# Tuning a minibinder for PTS glucose transporter subunit IIB

The target is PTS glucose transporter subunit IIB from Vibrionaceae.

Target sequence: MLNRLRQFFHFLTKTNPNIEQEVDDVIAALGGLDNILQSGACATRLRMHLNDTGRVDSEALKQLGAFGVVRLDKQNVQVIFGLKANSYSQLIEQKLQQLK

Starting binder sequence: SNYAVDVLDRLDNILMETNSLEEKIFAMGLVIAVAKLQEEVGPLEMLKEVRELVKIAISQLSESHKKRFEDLLEHINELIERAEAEAN

A model of the two together, with the target as the first chain:
């Protein structure tokens, strides 16, 4: 009951109550936090520097709302999330900083 | 070179520079198209299909809002020439 009320309130206010879980799922799809060296973004793309782009699960990223995945090389991938890219990059960077 | 990334970079620039909702809508539609096409077809086919979508955008944009997309169209034509030369 209370959770459904909160979801309704977030829908009316256009806030994202699930952003932390979404970011955790994105990190898992990128091969886990220990696979991530640096996160960044441009206007529509999450720009990731990884230990190994072979650990990226492109299908999981698309299920999370990515329009596509561009693998540049063994350590660099861009995920086309659209407008969410900057929010995801900032939250991923915060999680990386918490490990230091 | 990666043709999809080149086009996406230019679309990102349009999205950052314009204050027009009309231009933002078409630029975002083109981003989505590039994202899907670059996984489904080769780079030359992707460029040719995106070129047709840009022509559609130009035909529907208000005259004062066509310039960025006309510049994009010109750039895509140059990329197509380069990609065709590489295929031969």
């Amino acid at each position: 009951m209370l959770n459904r009320l909160r979801q309704f309130f977030h829908f009316l206010t256009k806030t994202n109550p699930n952003i932390e879980q979404e970011v955790d799922d994105v990190i898992a799809a990128l091969g886990g936090l220990d696979n991530i060296l640096q996160s960044g973004a441009c206007a529509t793309r999450l720009r990731m520097h990884l230990n190994d782009t072979g650990r990226v699960d492109s299908e999981a990223l698309k299920q999370l709302g990515a329009f596509g995945v561009v693998r540049l090389d063994k350590q660099n991938v861009q995920v086309i999330f659209g407008l969410k890219a900057n929010s995801y990059s900032q939250l991923i960077e915060q999680k990386l900083q918490q490990l230091k | 070179s990666n043709y999809a990334v080149d086009v996406l970079d230019r679309l990102d620039n349009i999205l950052m520079e314009t204050n027009s909702l009309e231009e933002k809508i078409f630029a975002m539609g083109l981003v989505i198209a590039v994202a899907k096409l670059q996984e489904e077809v080769g780079p030359l086919e992707m460029l040719k299909e995106v070129r047709e979508l840009v022509k559609i955008a130009i035909s529907q944009l208000s005259e004062s809002h066509k310039k960025r997309f006309e510049d994009l169209l010109e750039h895509i034509n140059e990329l197509i020439e380069r990609a065709e030369a590489e295929a031969n």

All structures and binding outcomes here are computed predictions, untested by experiment.

## Candidate 1

True or false: V5Y weakens binding relative to the template, the best design so far (initially the starting binder).

Result: True, predicted binding becomes much weaker. In binder helix 1, V5 grazes target R45, V70, L72 and Q78. With tyrosine, the binder cannot be placed reliably, suggesting too little room for an aromatic ring.

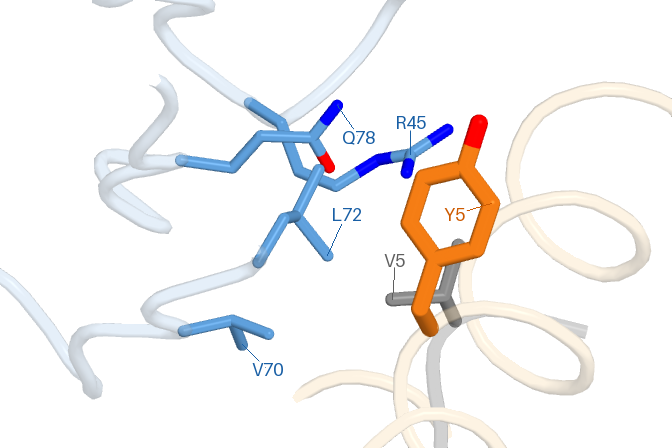
V5Y beside target R45, V70, L72 and Q78, with the old side chain gray, the new one orange and target residues blue. Each close-up shows one of several predicted models, with close polar atoms joined by dashes; a bond that most other predictions lack is treated as absent in the text.

## Candidate 2

In which direction do L8E and D12Y push binding?

Result: Sharply downward, by prediction. In helix 1, L8 rests against target R45 and I80, while D12 touches target A43, hydrogen-bonds to T44 and forms a salt bridge with R45. Replacing both leaves no dependable binding mode, and either substitution could be responsible.

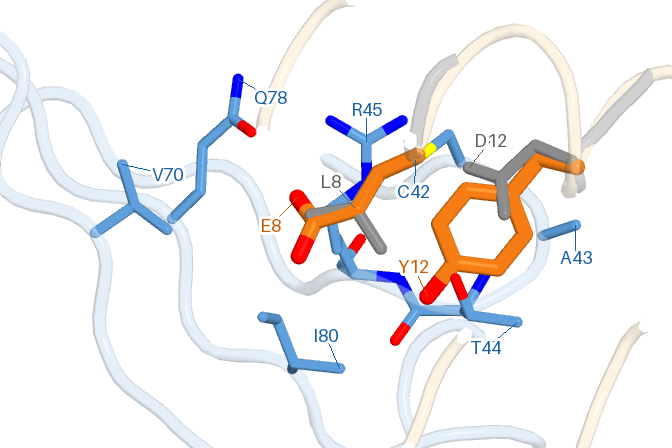
L8E and D12Y overlaid on the template's pose, near target A43, T44, R45 and I80.

## Candidate 3

L8E alone: good idea or bad idea for binding?

Result: Bad idea; predicted binding drops steeply. Even with D12 intact, the binder's placement becomes uncertain. Leucine probably covers target I80 and the hydrocarbon stem of R45, where a carboxylate would be costly to bury despite the nearby positive charge.

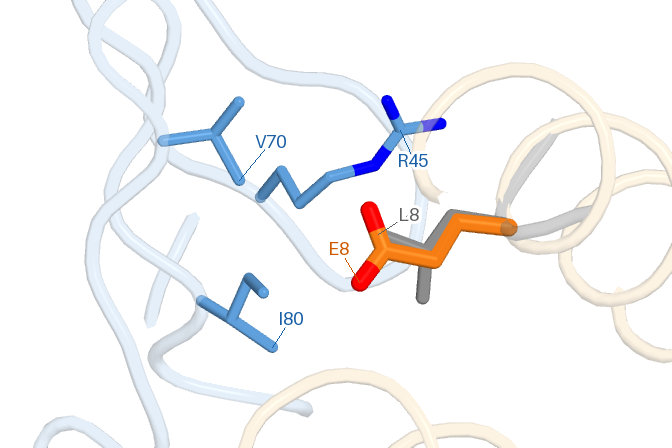
L8E overlaid on the template's pose, with target R45, V70 and I80.

## Candidate 4

Choose one label for F69H with H75Y: beneficial, detrimental or neutral.

Result: Beneficial for predicted binding, and both enter the template. Neither helix 4 position keeps in contact with the target, before or after. An effect on the binder's own fold is possible, but contacts do not explain the gain.

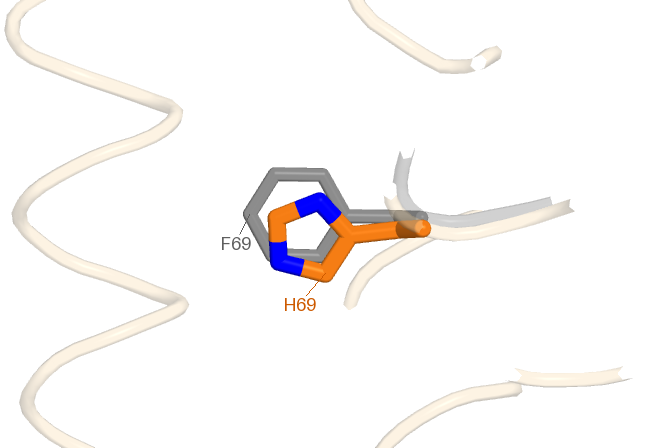
F69H, with no target residue close enough to draw.

## Candidate 5

How does E49I look for binding?

Result: Very promising: modelled binding improves greatly, and I49 joins the template. Neither side chain at this helix 3 position holds a target contact. Exchanging a charge for a hydrophobic group might stabilize the helical bundle, though that is conjecture.

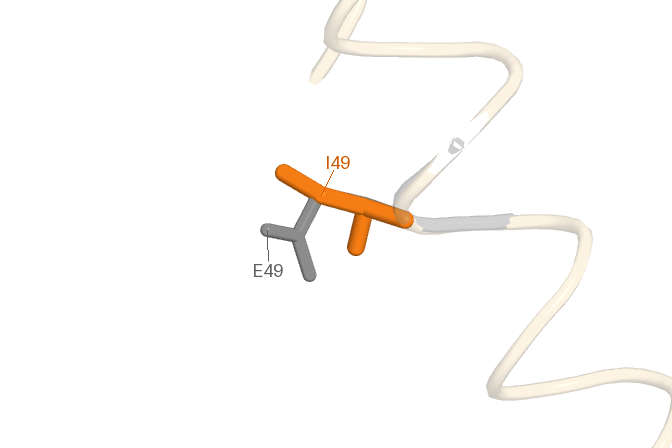
E49I, with the old binder overlaid on the new pose and no target residue nearby.

## Candidate 6

True or false: I25T with M28H makes a weaker binder.

Result: True, it is predicted to be weaker. In helix 2, I25 leans on target L5, a contact threonine loses. M28 brushes target L12, T44 and G82, whereas histidine only skims F67. Reduced hydrophobic surface at either position could account for the decline.

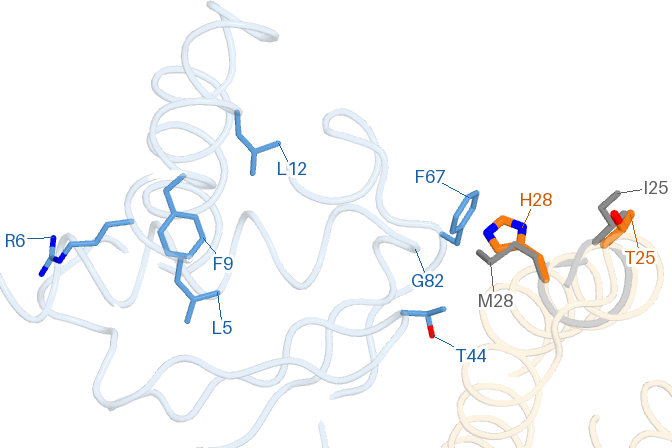
I25T and M28H among target L5, L12, T44, F67 and G82.

## Candidate 7

In which direction does I25K push binding?

Result: Downward, in the model. Like threonine, lysine gives up the contact with target L5. Both outcomes fit a preference for a nonpolar side chain at binder position 25.

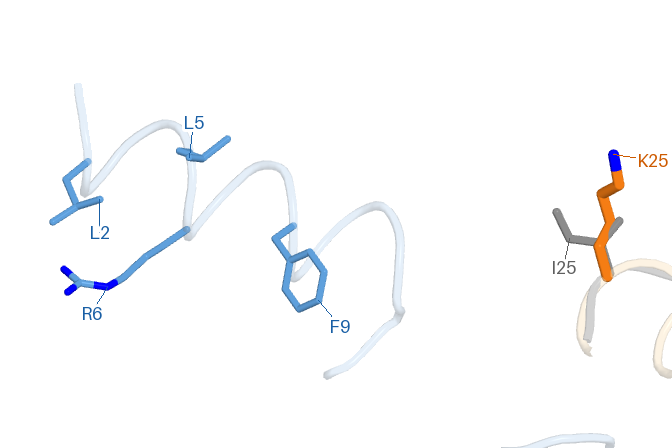
I25K near target L2, L5, R6 and F9.

## Candidate 8

Is S64E a good idea or a bad idea for binding?

Result: Neither, really. Predicted binding holds steady, and the template keeps S64. This loop position has no lasting target contact with either residue, so the added charge probably sits in solvent.

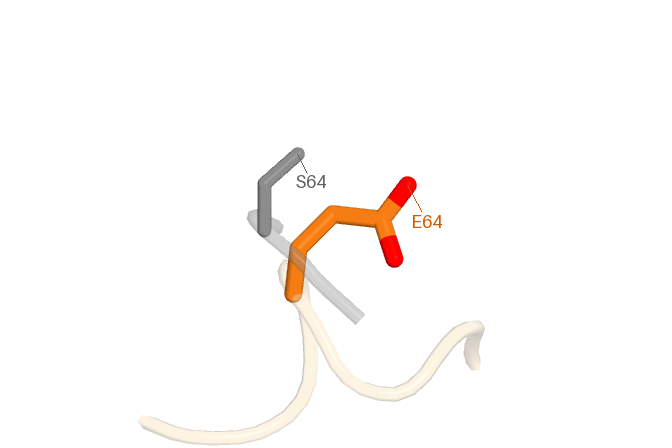
S64E, with no target residue within drawing range.

## Candidate 9

Choose one label for E52K with L53K: beneficial, detrimental or neutral.

Result: Beneficial for computed binding, so the template takes both lysines. These helix 3 positions form no persistent target contacts in either design. The pair makes the binder more positive, but neither the cause of the gain nor each substitution's share is established.

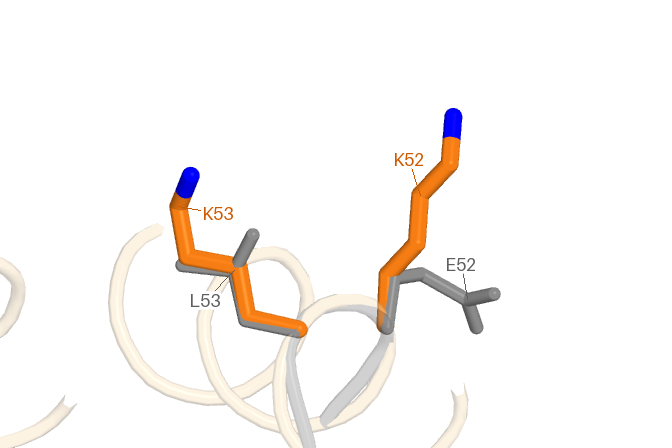
E52K and L53K, with the old binder overlaid on the new pose and no target residue nearby.

## Candidate 10

How does E39Y look for binding?

Result: Poor; predicted binding deteriorates. In helix 2, E39 forms a salt bridge with target K62 and a hydrogen bond to the target's V69 backbone. Tyrosine keeps that bond and lies against K62 and G68, which apparently does not replace the charge pairing. Binder N2 also loses contact with target L72.

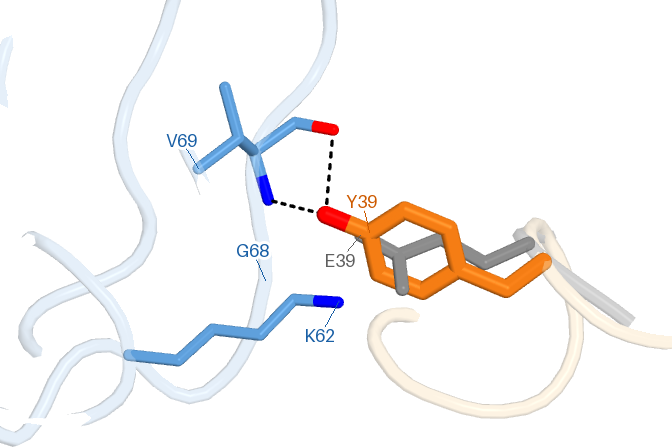
E39Y with target K62, G68 and V69, the old binder overlaid on the new pose.

## Candidate 11

True or false: L8N with L21E weakens binding.

Result: True, by a large predicted margin. Asparagine still meets target R45 but loses I80, while position 21 in helix 2 has no stable target contact either way. Lost hydrophobic packing at position 8 is the likelier cause, echoing L8E, although L21E may contribute.

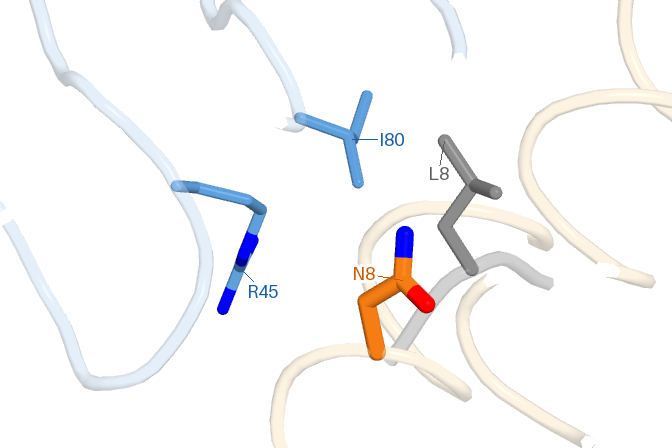
L8N beside target R45 and I80.

## Candidate 12

In which direction does E39W push binding?

Result: Far downward, by prediction. Tryptophan retains the backbone hydrogen bond to target V69 and settles against S58 and V69, but the salt bridge to target K62 disappears. As with tyrosine, aromatic bulk seems a poor exchange for negative charge.

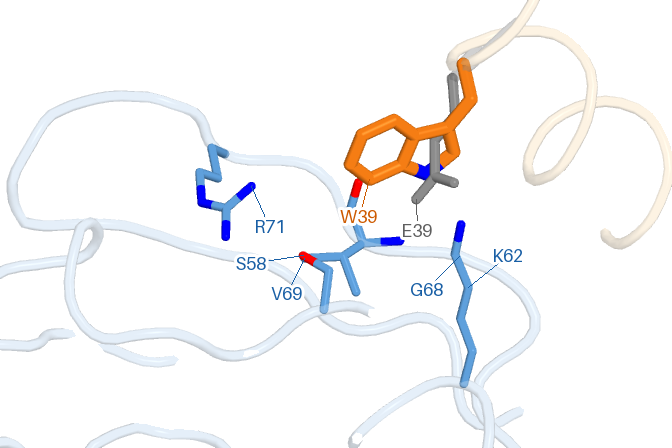
E39W among target S58, K62, G68, V69 and R71.

## Candidate 13

D12W with I32W: good idea or bad idea?

Result: Bad idea; expected affinity falls sharply, and no reliable docking emerges. Tryptophan cannot reproduce D12's salt bridge with target R45. In helix 2, I32 already sits against target F67, where a larger ring system might crowd the interface. The two effects cannot be separated.

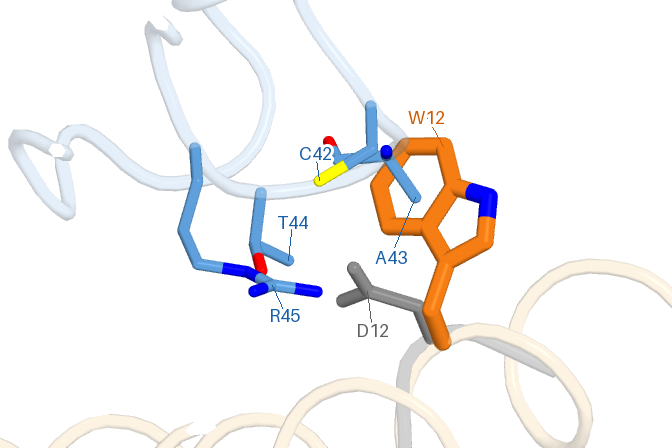
D12W overlaid on the template's pose, with target C42, A43, T44 and R45.

## Candidate 14

Choose one label for N2L with L15V: beneficial, detrimental or neutral.

Result: Neutral for predicted binding, and neither is kept. Binder loop position 2 loses its contact with target L72. In helix 1, L15 only grazes target T44, whereas valine fits against A43 and T44, and binder D12 gains packing against T44. The gains and loss may cancel.

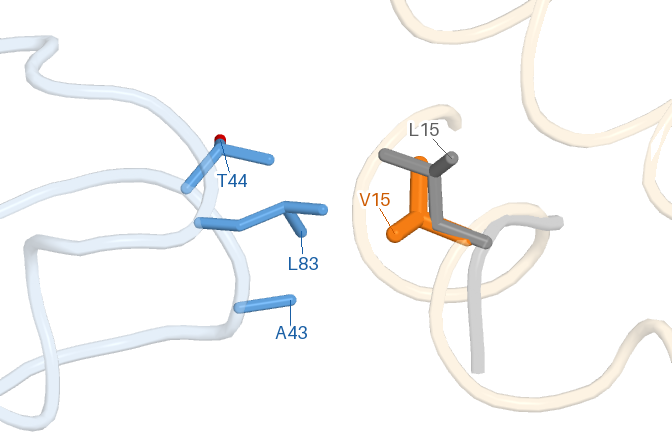
L15V beside target A43, T44 and L83.

## Candidate 15

How do Q38S and P43Y look for binding?

Result: Very poor; modelled binding deteriorates greatly. In helix 2, Q38 hydrogen-bonds to the target's V69 backbone. Serine loses this bond, probably because it is too short. Binder position 43 in helix 3 holds no target contact, but replacing its proline could disturb the fold.

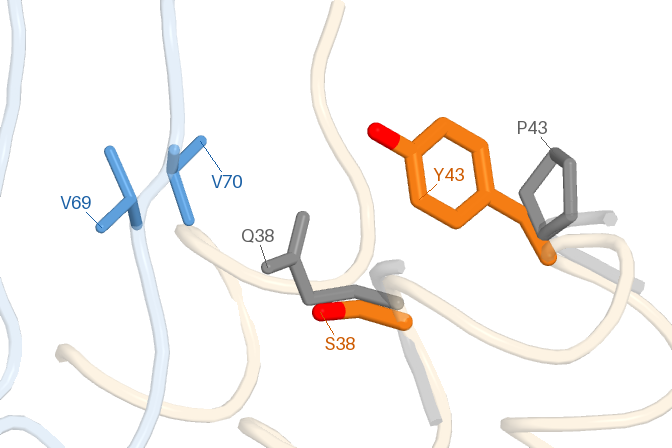
Q38S and P43Y with target V69 and V70.

## Candidate 16

True or false: L8Q with A35L makes a weaker binder.

Result: True, far weaker by prediction, with no trustworthy bound arrangement. A35 in helix 2 nestles against target F67 and I80, and binder L8 also meets I80. Glutamine brings polarity to this hydrophobic patch and leucine adds bulk, so either could spoil the fit.

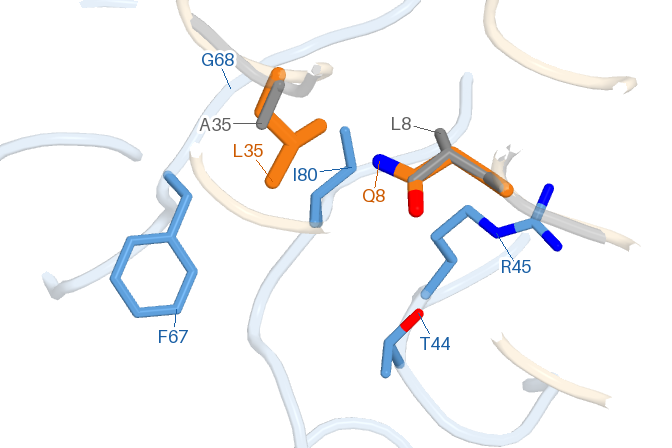
L8Q and A35L overlaid on the template's pose, near target R45, F67 and I80.

## Candidate 17

In which direction do D12Q and I32W push binding?

Result: Steeply downward, as computed. Glutamine touches target C42 and A43, but loses the hydrogen bond to T44 and reduces the R45 salt bridge to a hydrogen bond. W32 still contacts target F67. The lost charge is a plausible cause, yet I32W also appears in candidate 13 and remains suspect.

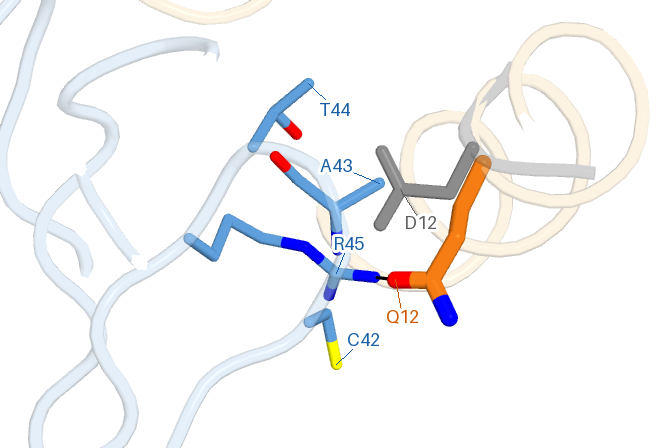
D12Q beside target C42, A43, T44 and R45.

## Candidate 18

D9W with E39I: good idea or bad idea?

Result: Bad idea; predicted binding drops heavily. The salt bridges from D9 in helix 1 to target R45 and from E39 to target K62 dwindle to glancing contacts. Isoleucine also loses the backbone hydrogen bond to target V69. These polar losses probably matter, in unknown proportions.

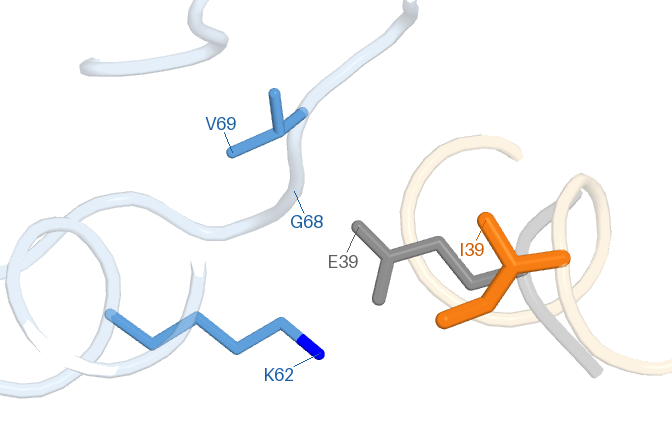
E39I near target K62, G68 and V69.

## Candidate 19

Choose one label for L8K with V31L: beneficial, detrimental or neutral.

Result: Strongly detrimental to predicted binding, leaving the binder's position unresolved. Lysine would put a positive charge beside target R45 and hydrophobic I80. V31 in helix 2 rests on target T44, where leucine might be too large. Neither explanation is tested alone.

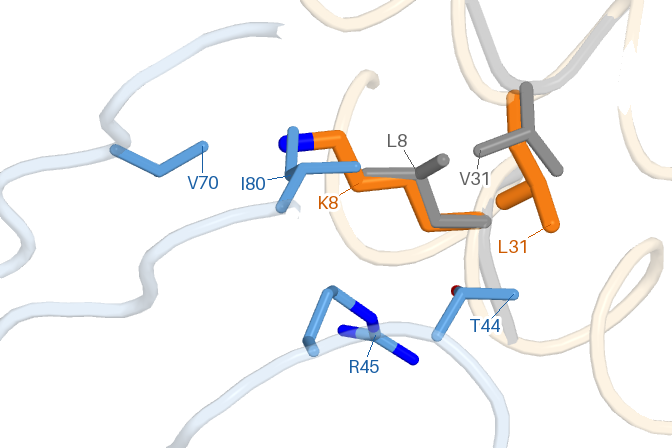
L8K and V31L overlaid on the template's pose, with target T44, R45, V70 and I80.

## What the target wants

The best design carries E49I, E52K, L53K, F69H and H75Y. It has a confidently modelled interface and is predicted to bind far better than the starting binder.

Final sequence: SNYAVDVLDRLDNILMETNSLEEKIFAMGLVIAVAKLQEEVGPLEMLKIVRKKVKIAISQLSESHKKRHEDLLEYINELIERAEAEAN

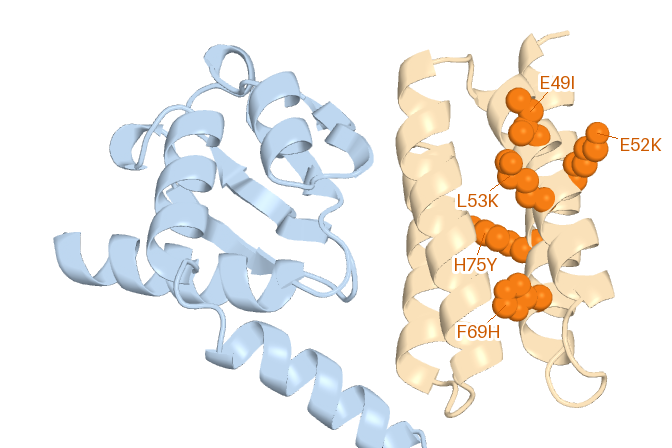
The final complex, with the target pale blue, the binder pale orange and side chains that differ from the start as orange spheres.

The predictions favor preserving the interface on helices 1 and 2. All retained substitutions lie in helices 3 and 4, where direct contacts do not explain their benefit.

The favored hydrophobic center has binder L8 against target R45 and I80, I32 against F67, and a small A35 against F67 and I80. Binder M16 and V31 cover target A43 and T44, respectively. Around them, acidic D9 and D12 pair with target R45, and E39 with target K62. Binder D12 also hydrogen-bonds to target T44, while the longer Q38 and E39 reach the target's V69 backbone.

Single substitutions argue against tyrosine at binder position 5, glutamate at 8, lysine at 25 and aromatics at 39. Less conclusively, predictions for paired substitutions favor avoiding other polar residues at 8, loss of charge at 9 or 12, extra bulk at 31, 32 or 35, and a short side chain at 38.